Student: The target is the oxidoreductase molybdopterin-binding domain-containing protein from Halomonas.
Target sequence: MAATVLRRYMRSYPWRSWVLGVGLGVLLTPTTSMAETLRLIDGDDTKAISVDQLRQQSNHQFDLFDPYQGESVTMRGMPFKDFLTRHFGRVPTTLSFTAWDGYQVTLDGWEDANWYLVTIEDDQPLTLRSRGPVRLVERDYANRDVNNLREFNNWIWMIRSIEAVGSS
Starting nanobody sequence: QVQLQESGGGLVQAGGSLRLSCAASGNTDDIFYLGWYRQAPGKEREFVAGIRVGGTNYADSVKGRFTISRDNAKNTVYLQMNSLKPEDTAVYYCAAFTEDKVDLYWGQGTQVTVSS

Here is the predicted structure of the unmutated complex.
Amino acid sequence: MAATVLRRYMRSYPWRSWVLGVGLGVLLTPTTSMAETLRLIDGDDTKAISVDQLRQQSNHQFDLFDPYQGESVTMRGMPFKDFLTRHFGRVPTTLSFTAWDGYQVTLDGWEDANWYLVTIEDDQPLTLRSRGPVRLVERDYANRDVNNLREFNNWIWMIRSIEAVGSS
Amino acid sequence: QVQLQESGGGLVQAGGSLRLSCAASGNTDDIFYLGWYRQAPGKEREFVAGIRVGGTNYADSVKGRFTISRDNAKNTVYLQMNSLKPEDTAVYYCAAFTEDKVDLYWGQGTQVTVSS
Repeated sequence: MAATVLRRYMRSYPWRSWVLGVGLGVLLTPTTSMAETLRLIDGDDTKAISVDQLRQQSNHQFDLFDPYQGESVTMRGMPFKDFLTRHFGRVPTTLSFTAWDGYQVTLDGWEDANWYLVTIEDDQPLTLRSRGPVRLVERDYANRDVNNLREFNNWIWMIRSIEAVGSS
Repeated sequence: QVQLQESGGGLVQAGGSLRLSCAASGNTDDIFYLGWYRQAPGKEREFVAGIRVGGTNYADSVKGRFTISRDNAKNTVYLQMNSLKPEDTAVYYCAAFTEDKVDLYWGQGTQVTVSS
């Protein structure tokens, strides 16, 4: 059972036949819930914000050539500095980010108003495949060389959690 | 459906090198991410390195020592591990994200033991 379906998970079930009887082709690859939340950690305080809530609050739209995609993208998000003030009550100096793949990075510089949390690209909610559900990008990178991805190393994708580290 | 099979583990002295391989089979066109993870005895599984279109990421503890790479023609991801330390002793797992679910597909693991 497990290995055969390889995933070994789960299903061996008449409901698949039942679903086929419904005839909705859109159901061929349903995205199961990832708990679509962004976890925020501030000392002993931990809270989770739904990504749906973040998408509803993503009311800043801008066009940006995305060096990681190699094309222009219409992004929707919110100013990161405003997000931090709202949810941490301050702009922490140092933040530690964890991605859904477990990647972790600790960075400074959040007083810079150029940072945006992005949840929507080209009118589509971000997914793990499209570097979402939440990304951190710079809206204006001036004259940086878009062919030199090292200049964009501090952009973060697939964000699962943000932790304030130390004192601000 | 994706299957992942790791190989290349073993016993090595500190300072040595190993190269792990992870062969992917099944619906491999749906894979958009491959990564290496490790779990030492009594510890939680932790991220080591990941690769996808657009770049690679590494845990701080392995930067400069480990290199992840992918051979798309063979659907195989590698982890070149250099300058190994006893702290690198763990079971190493390959993992993948695919379009069909939000959780990682996992391999079965390969033991790496670094003796002092």
The structures here are computed, and so are the verdicts on binding, which reflect how good each interface is predicted to be and have no laboratory evidence behind them. Numbering simply runs along each chain. Round one makes two mutations in the binder's CDR3, F97→R and Y105→F. One swaps a greasy aromatic ring for a long positive chain, and the other only removes a hydroxyl. What happens?

Tutor: The pair is a predicted loss, so the starting design remains the current lead. In that design the binder's F97 lies against the target's W100, D101, L128 and M158. As arginine, it touches only the target's Y103, and the nanobody sits differently on the target. Y105 has no steady contact with the target before or after. A likely reason is that a charged chain replaces an aromatic one poorly beside W100 and L128, though this round alone can't separate the two mutations.

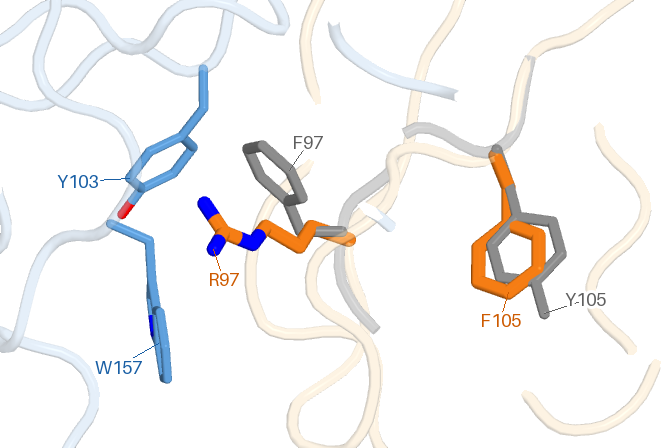
Close-up of F97→R and Y105→F, with the old side chains gray, the new ones orange and the target's residues, Y103 and W157, blue. Only one of the repeated predictions is pictured each time, with dashes for its possible hydrogen bonds; the description keeps to bonds found in a majority of the models.

Student: Next is R52→S in CDR2, a long charged side chain cut down to a small polar one. How does it fare?

Tutor: It scores far below the current lead and is dropped. The binder's R52 hydrogen-bonds to the backbone of the target's L128 and R129 and rests against R131 and W157, even though R131 carries the same positive charge. With serine, the calculation can't settle on a reliable placement, so there are no new contacts to read. My inference is that serine is too small to cover the surface that arginine covered.

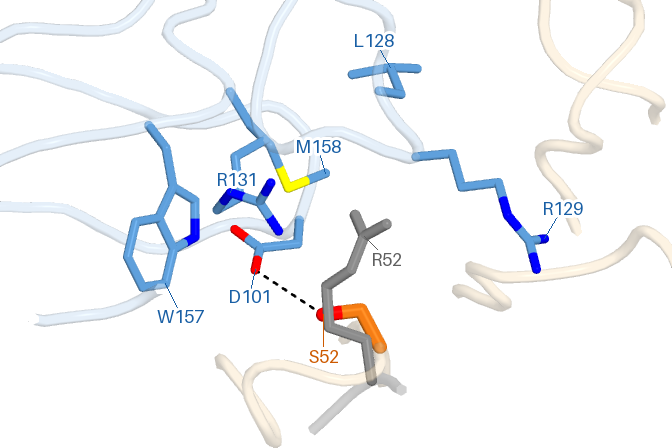
Close-up of R52→S with the target's D101, L128, R129, R131, W157 and M158.

Student: Then what about a larger replacement? This round combines R52→Y with G54→L, both in CDR2.

Tutor: Together they are expected to hurt, and the current lead stands. Y52 keeps the contact with the target's W157 but loses R131 and the hydrogen bonds to the backbone of L128 and R129. G54 made only slight contact with the target's Y68, R131, L149 and W157, and L54 does little more, grazing Y68, Q69 and R131. The binder also shifts. The lost hydrogen bonds may matter, but the two mutations came together, so neither can be blamed alone.

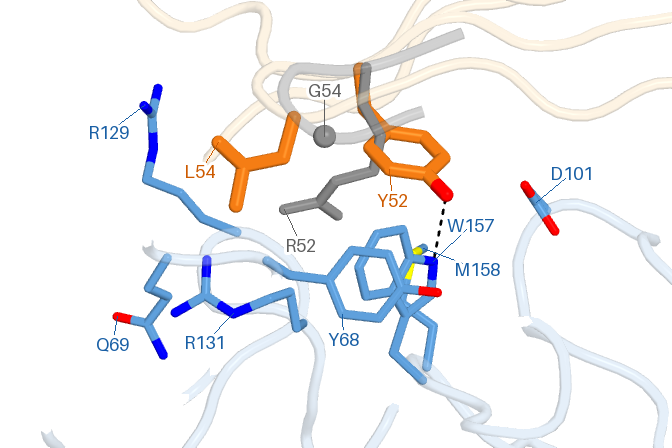
Close-up of R52→Y and G54→L with the target's Y68, Q69, D101, R129, R131, W157 and M158.

Student: Round four pairs Y33→F in CDR1 with G54→Y in CDR2. The first removes a hydroxyl, and the second puts a large ring where there was no side chain. Which way does it go?

Tutor: The calculation strongly disfavors this pair, and the current lead is unchanged. The binder's Y33 both touches the target's D101 and hydrogen-bonds to it, while G54 makes only light contacts. The variant has no trustworthy modelled placement, so what F33 and Y54 would touch is unknown. Phenylalanine has no hydroxyl with which to keep the bond to D101, which is a plausible part of the problem, but the added bulk at 54 could be to blame as well.

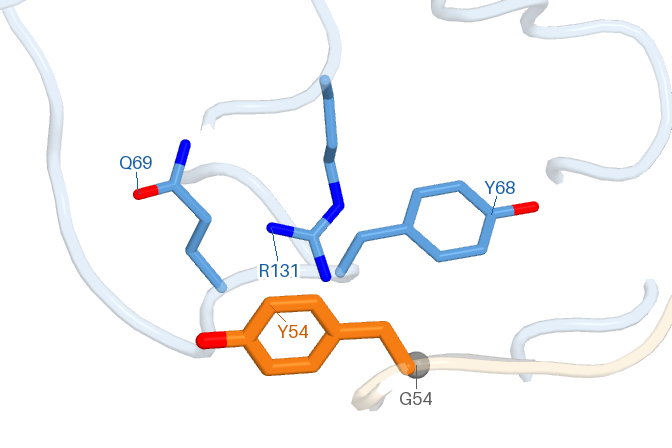
Close-up of G54→Y, laid onto the earlier design's placement, with the target's Y68, Q69 and R131.

Student: Now a single, tiny change in CDR2, G55→A, which adds just one methyl group. Does it matter?

Tutor: Yes, it is a predicted loss, and G55 is kept. The contacts don't explain why. G55 has no steady contact with the target, whereas A55 gains one with the target's W157, and that might have looked like an improvement. The nanobody does shift, so even this small addition is not neutral in the model.

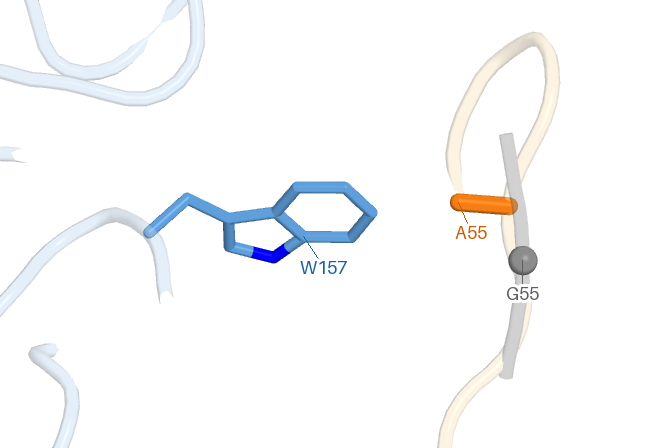
Close-up of G55→A with the target's W157.

Student: Round six turns to CDR3 with K101→T and V102→T. A positive charge goes, and a greasy side chain becomes a slightly polar one of similar size. Better or worse?

Tutor: A predicted gain, so this double mutant becomes the current lead. K101 had no steady contact, and T101 now lightly meets the target's L128. V102 touched only the target's M34, while T102 reaches M34, A35 and W100 as the binder shifts a little. Threonine's mix of methyl and hydroxyl may suit this mixed surface, but the credit belongs to the pair.

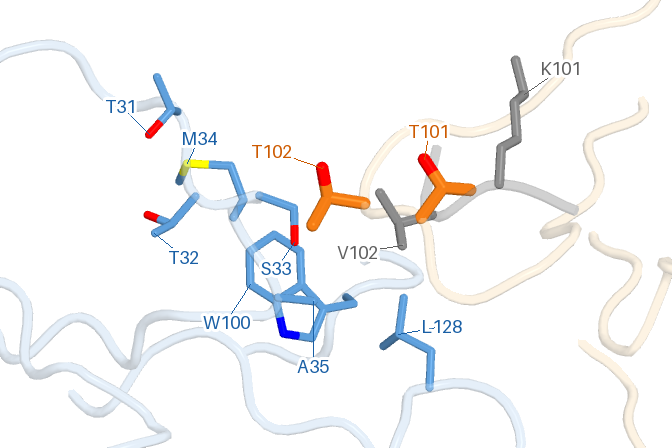
Close-up of K101→T and V102→T with the target's T31, T32, S33, M34, A35, W100 and L128.

Student: F97→R returns, this time alone and on the new lead. Does leaving out the change at 105 rescue it?

Tutor: No, it scores far below the current lead, which stays as it is. F97 now touches the target's W100, D101 and L128, and the arginine version has no dependable modelled placement. This round isolates the mutation, so here the large predicted loss belongs to F97→R itself. It fits the earlier inference that a charged side chain is a poor stand-in for an aromatic one here.

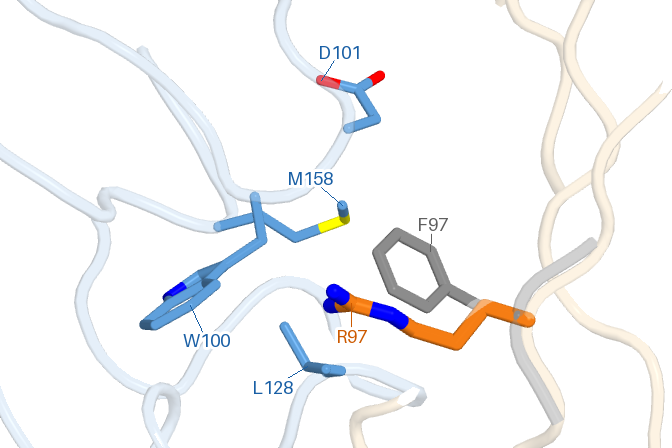
Close-up of F97→R, laid onto the earlier design's placement, with the target's W100, D101, L128 and M158.

Student: Perhaps position 97 only needs something greasy. Round eight tries F97→L, together with G54→R in CDR2.

Tutor: That combination is expected to hurt badly, and it isn't carried forward. Before it, F97 has its contacts with the target's W100, D101 and L128, and G54 lightly meets Y68, L149 and W157. Afterwards the model offers no reliable placement for either new side chain. Leucine is greasy but smaller than phenylalanine and has no aromatic ring, which may cost contact with W100. The arginine at 54 could equally be at fault.

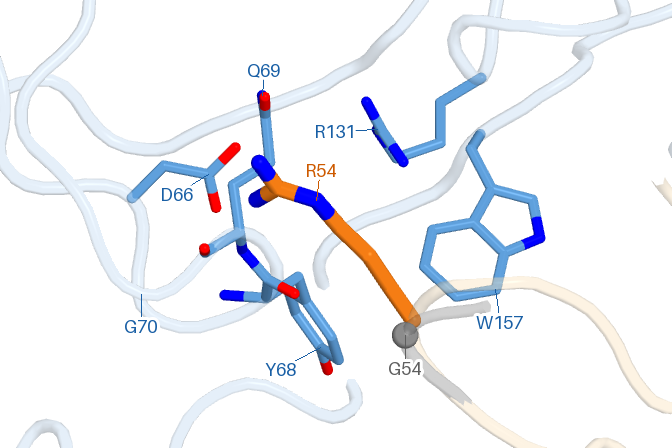
Close-up of G54→R, laid onto the earlier design's placement, with the target's D66, Y68, Q69, G70, R131 and W157.

Student: N57→S, near the end of CDR2, trades one small polar side chain for a smaller one. Is that a mild change?

Tutor: Not by this calculation, which gives a large predicted loss, so N57 stays. The contacts don't account for the size of it. Asparagine touches the target's Y103, and so does serine. The nanobody shifts on the target, but the contact at this position looks the same.

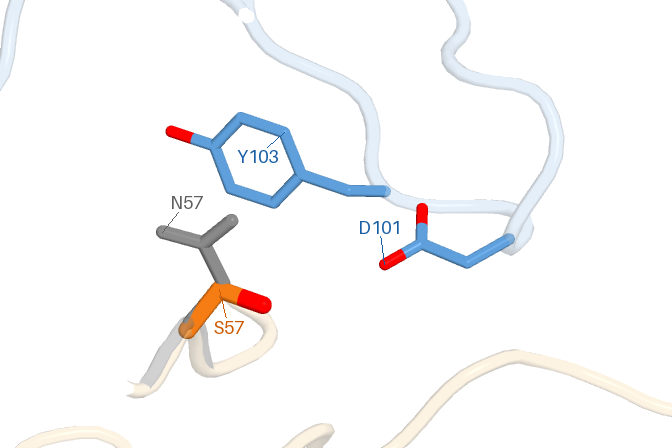
Close-up of N57→S with the target's D101 and Y103.

Student: And the opposite move at the same place, N57→R, which adds length and a positive charge?

Tutor: This one is favored by the calculation and becomes the current lead. R57 keeps the contact with the target's Y103, adds W157 and forms a salt bridge with D101. Opposite charges explain it simply: the target shows an acid here, and arginine is long enough to reach it. As a single mutation, it earns the predicted gain by itself.

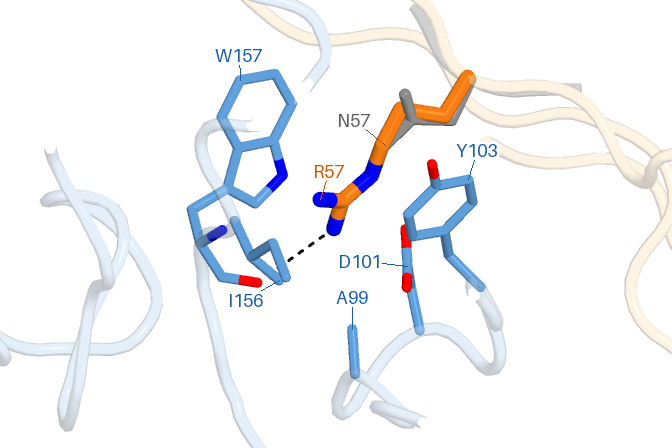
Close-up of N57→R with the target's A99, D101, Y103, I156 and W157.

Student: Round eleven makes both positions greasy and aliphatic, with R57→L in CDR2 and F97→I in CDR3. What comes of it?

Tutor: The pair scores far below the current lead and is discarded. R57 had its salt bridge with the target's D101 and its contacts with Y103 and W157, and F97 touched W100, D101, L128 and M158. The variant can't be placed with confidence. Leucine has no charge to offer D101, and isoleucine has no ring to offer W100, so either change could contribute, in unknown shares.

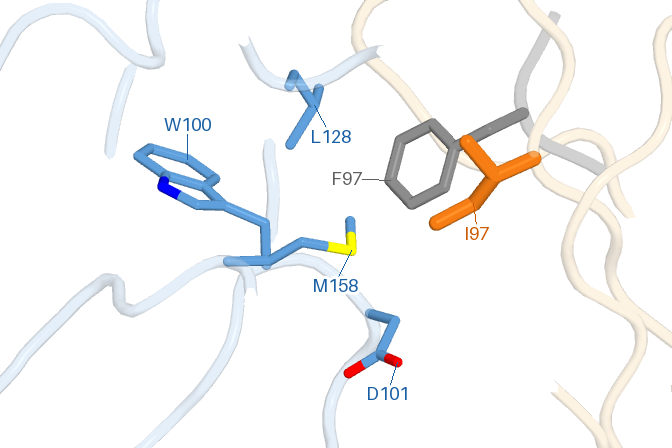
Close-up of F97→I with the target's W100, D101, L128 and M158.

Student: E99→D in CDR3 keeps the negative charge but shortens the side chain by one carbon. Does the length matter?

Tutor: It seems to, because the mutation is a predicted gain and D99 joins the current lead. The listed contacts don't show why, since both acids touch the target's R129 and form a salt bridge with it. The binder shifts slightly, and the shorter acid may simply fit better, but that is a guess.

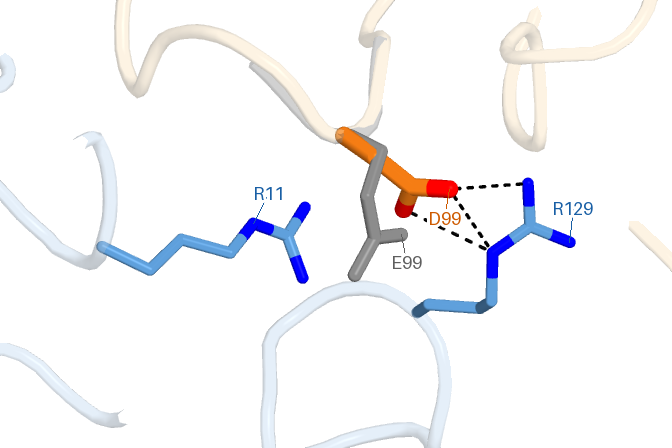
Close-up of E99→D with the target's R11 and R129.

Student: Back to position 52, where arginine sits near a target arginine. What if the charge is reversed, R52→E?

Tutor: The prediction hardly moves. The variant scores level with the current lead, and R52 is retained. E52 turns the like-charge clash with the target's R131 into a salt bridge, but it gives up the hydrogen bonds to the backbone of L128 and R129 and the contact with W157. The binder shifts too, and V53 loses its backbone hydrogen bond to R131. Gains and losses may roughly cancel.

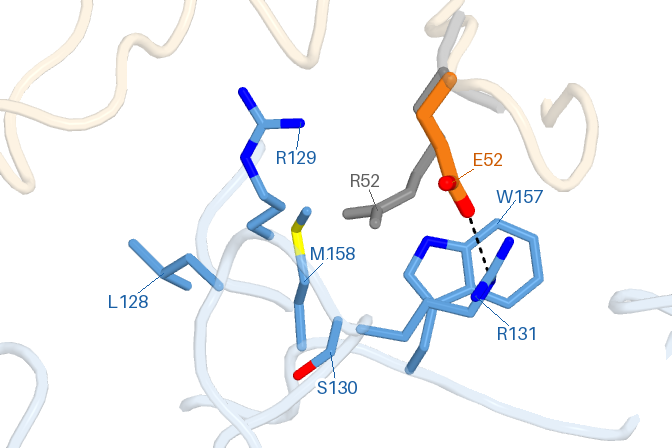
Close-up of R52→E with the target's L128, R129, S130, R131, W157 and M158.

Student: This round replaces the charge with an aromatic ring, R52→F, and also makes V53→G next door in CDR2.

Tutor: The pair is expected to help and becomes the current lead. F52 lies against the target's R129, R131, W157 and M158, a wider spread than R52 had, though its hydrogen bonds are gone. G53 gives up the backbone hydrogen bond to R131 and keeps only a slight contact there. In the shifted model, R57 has its salt bridge with D101 and hydrogen-bonds to the backbone of W157. A broad, uncharged ring suits W157 and M158 and avoids setting like charges together, but the glycine may share the credit.

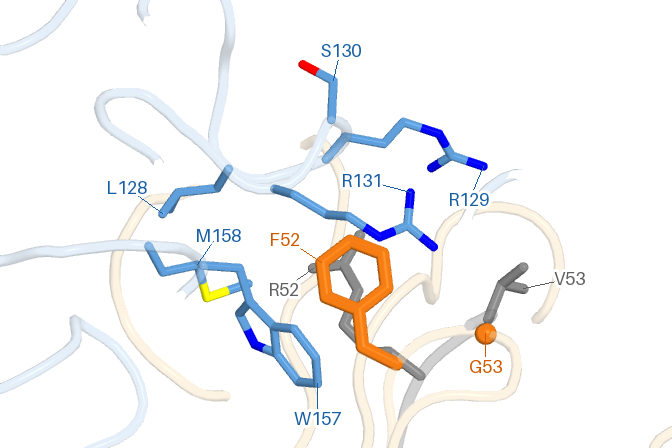
Close-up of R52→F and V53→G with the target's L128, R129, S130, R131, W157 and M158.

Student: T102→P in CDR3 puts a rigid residue where threonine was. Does the loop tolerate it?

Tutor: Apparently so: there is no real predicted change, and the current lead keeps T102. Threonine touches the target's M34, while proline only grazes T32 and L128, with the binder slightly moved. Since losing the M34 contact costs nothing measurable in the prediction, that contact is probably not decisive.

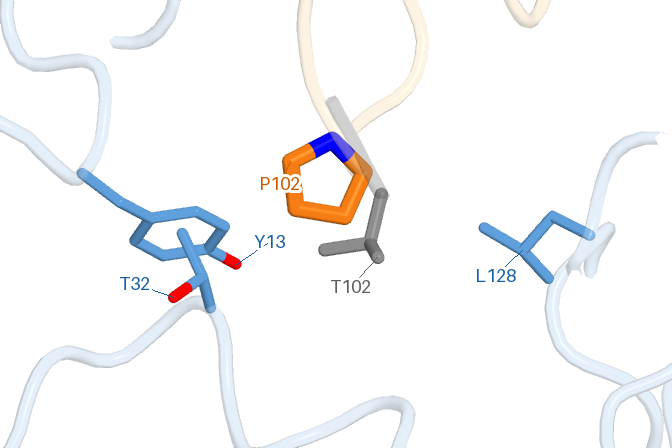
Close-up of T102→P with the target's Y13, T32 and L128.

Student: Round sixteen has two CDR2 mutations, G55→W, a very large ring, and R57→E, a reversed charge. What does the model say?

Tutor: It is a large predicted loss, and the current lead holds. W55 actually gains a lot, touching the target's P67, Y68, Q69, L149 and W157 and hydrogen-bonding to the backbone of Y68. E57 still touches Y103 and W157, but now sits near D101 with the same negative charge. F52 also trades its contact with W157 for one with L128. Repulsion at D101 is the likeliest reason, though the tryptophan isn't cleared.

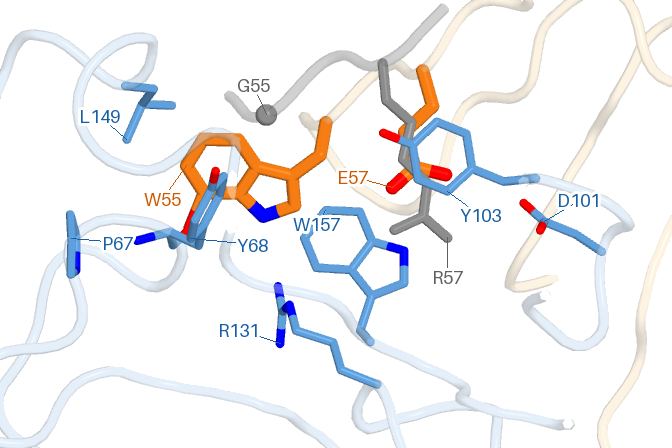
Close-up of G55→W and R57→E with the target's P67, Y68, D101, Y103, R131, L149 and W157.

Student: So which design finishes on top?

Tutor: The lead from the R52→F and V53→G round, which also carries N57→R, E99→D, K101→T and V102→T. It scores far above the starting design, by prediction only.
Final nanobody sequence: QVQLQESGGGLVQAGGSLRLSCAASGNTDDIFYLGWYRQAPGKEREFVAGIFGGGTRYADSVKGRFTISRDNAKNTVYLQMNSLKPEDTAVYYCAAFTDDTTDLYWGQGTQVTVSS

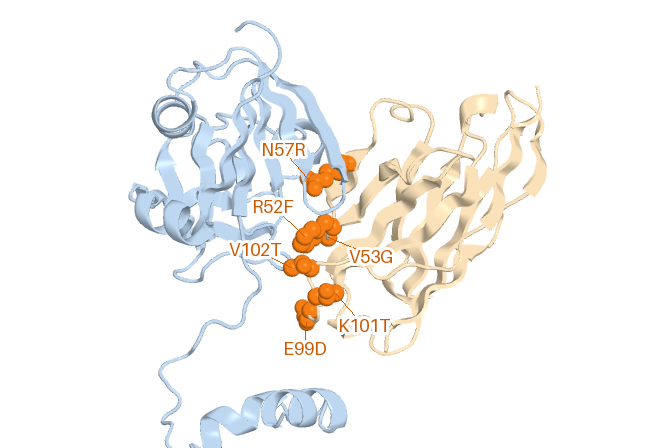
The whole final complex, target pale blue and binder pale orange, with the side chains that differ from the start as orange spheres.

Student: What does this target want from a binder, then?

Tutor: The predictions favor building around the target's D101. Position 57 should be a long positive side chain: arginine gains there, serine loses badly, and leucine and glutamate fail in pairs. Y33 also bonds to D101 and is best kept, though its only test came with a change at 54. Y37 and F47 touch D101 too, but were never varied.

Position 97 needs a large aromatic ring against W100, L128 and M158. Arginine there is strongly disfavored even alone, while leucine and isoleucine fail only in company. Position 99 needs an acid for R129, with aspartate preferred to glutamate. At 52, a broad aromatic looks best, but phenylalanine came with V53→G, and tyrosine lost alongside G54→L. Glutamate merely matches arginine, and serine is too little.

Position 102 is more forgiving, as threonine and proline score alike. Avoid adding side chains at 54 and 55: every attempt is a predicted loss, though only G55→A was tested by itself. Above all, avoid negative charge facing D101, and don't count contacts alone, since W55 gained many in a design that fell far behind.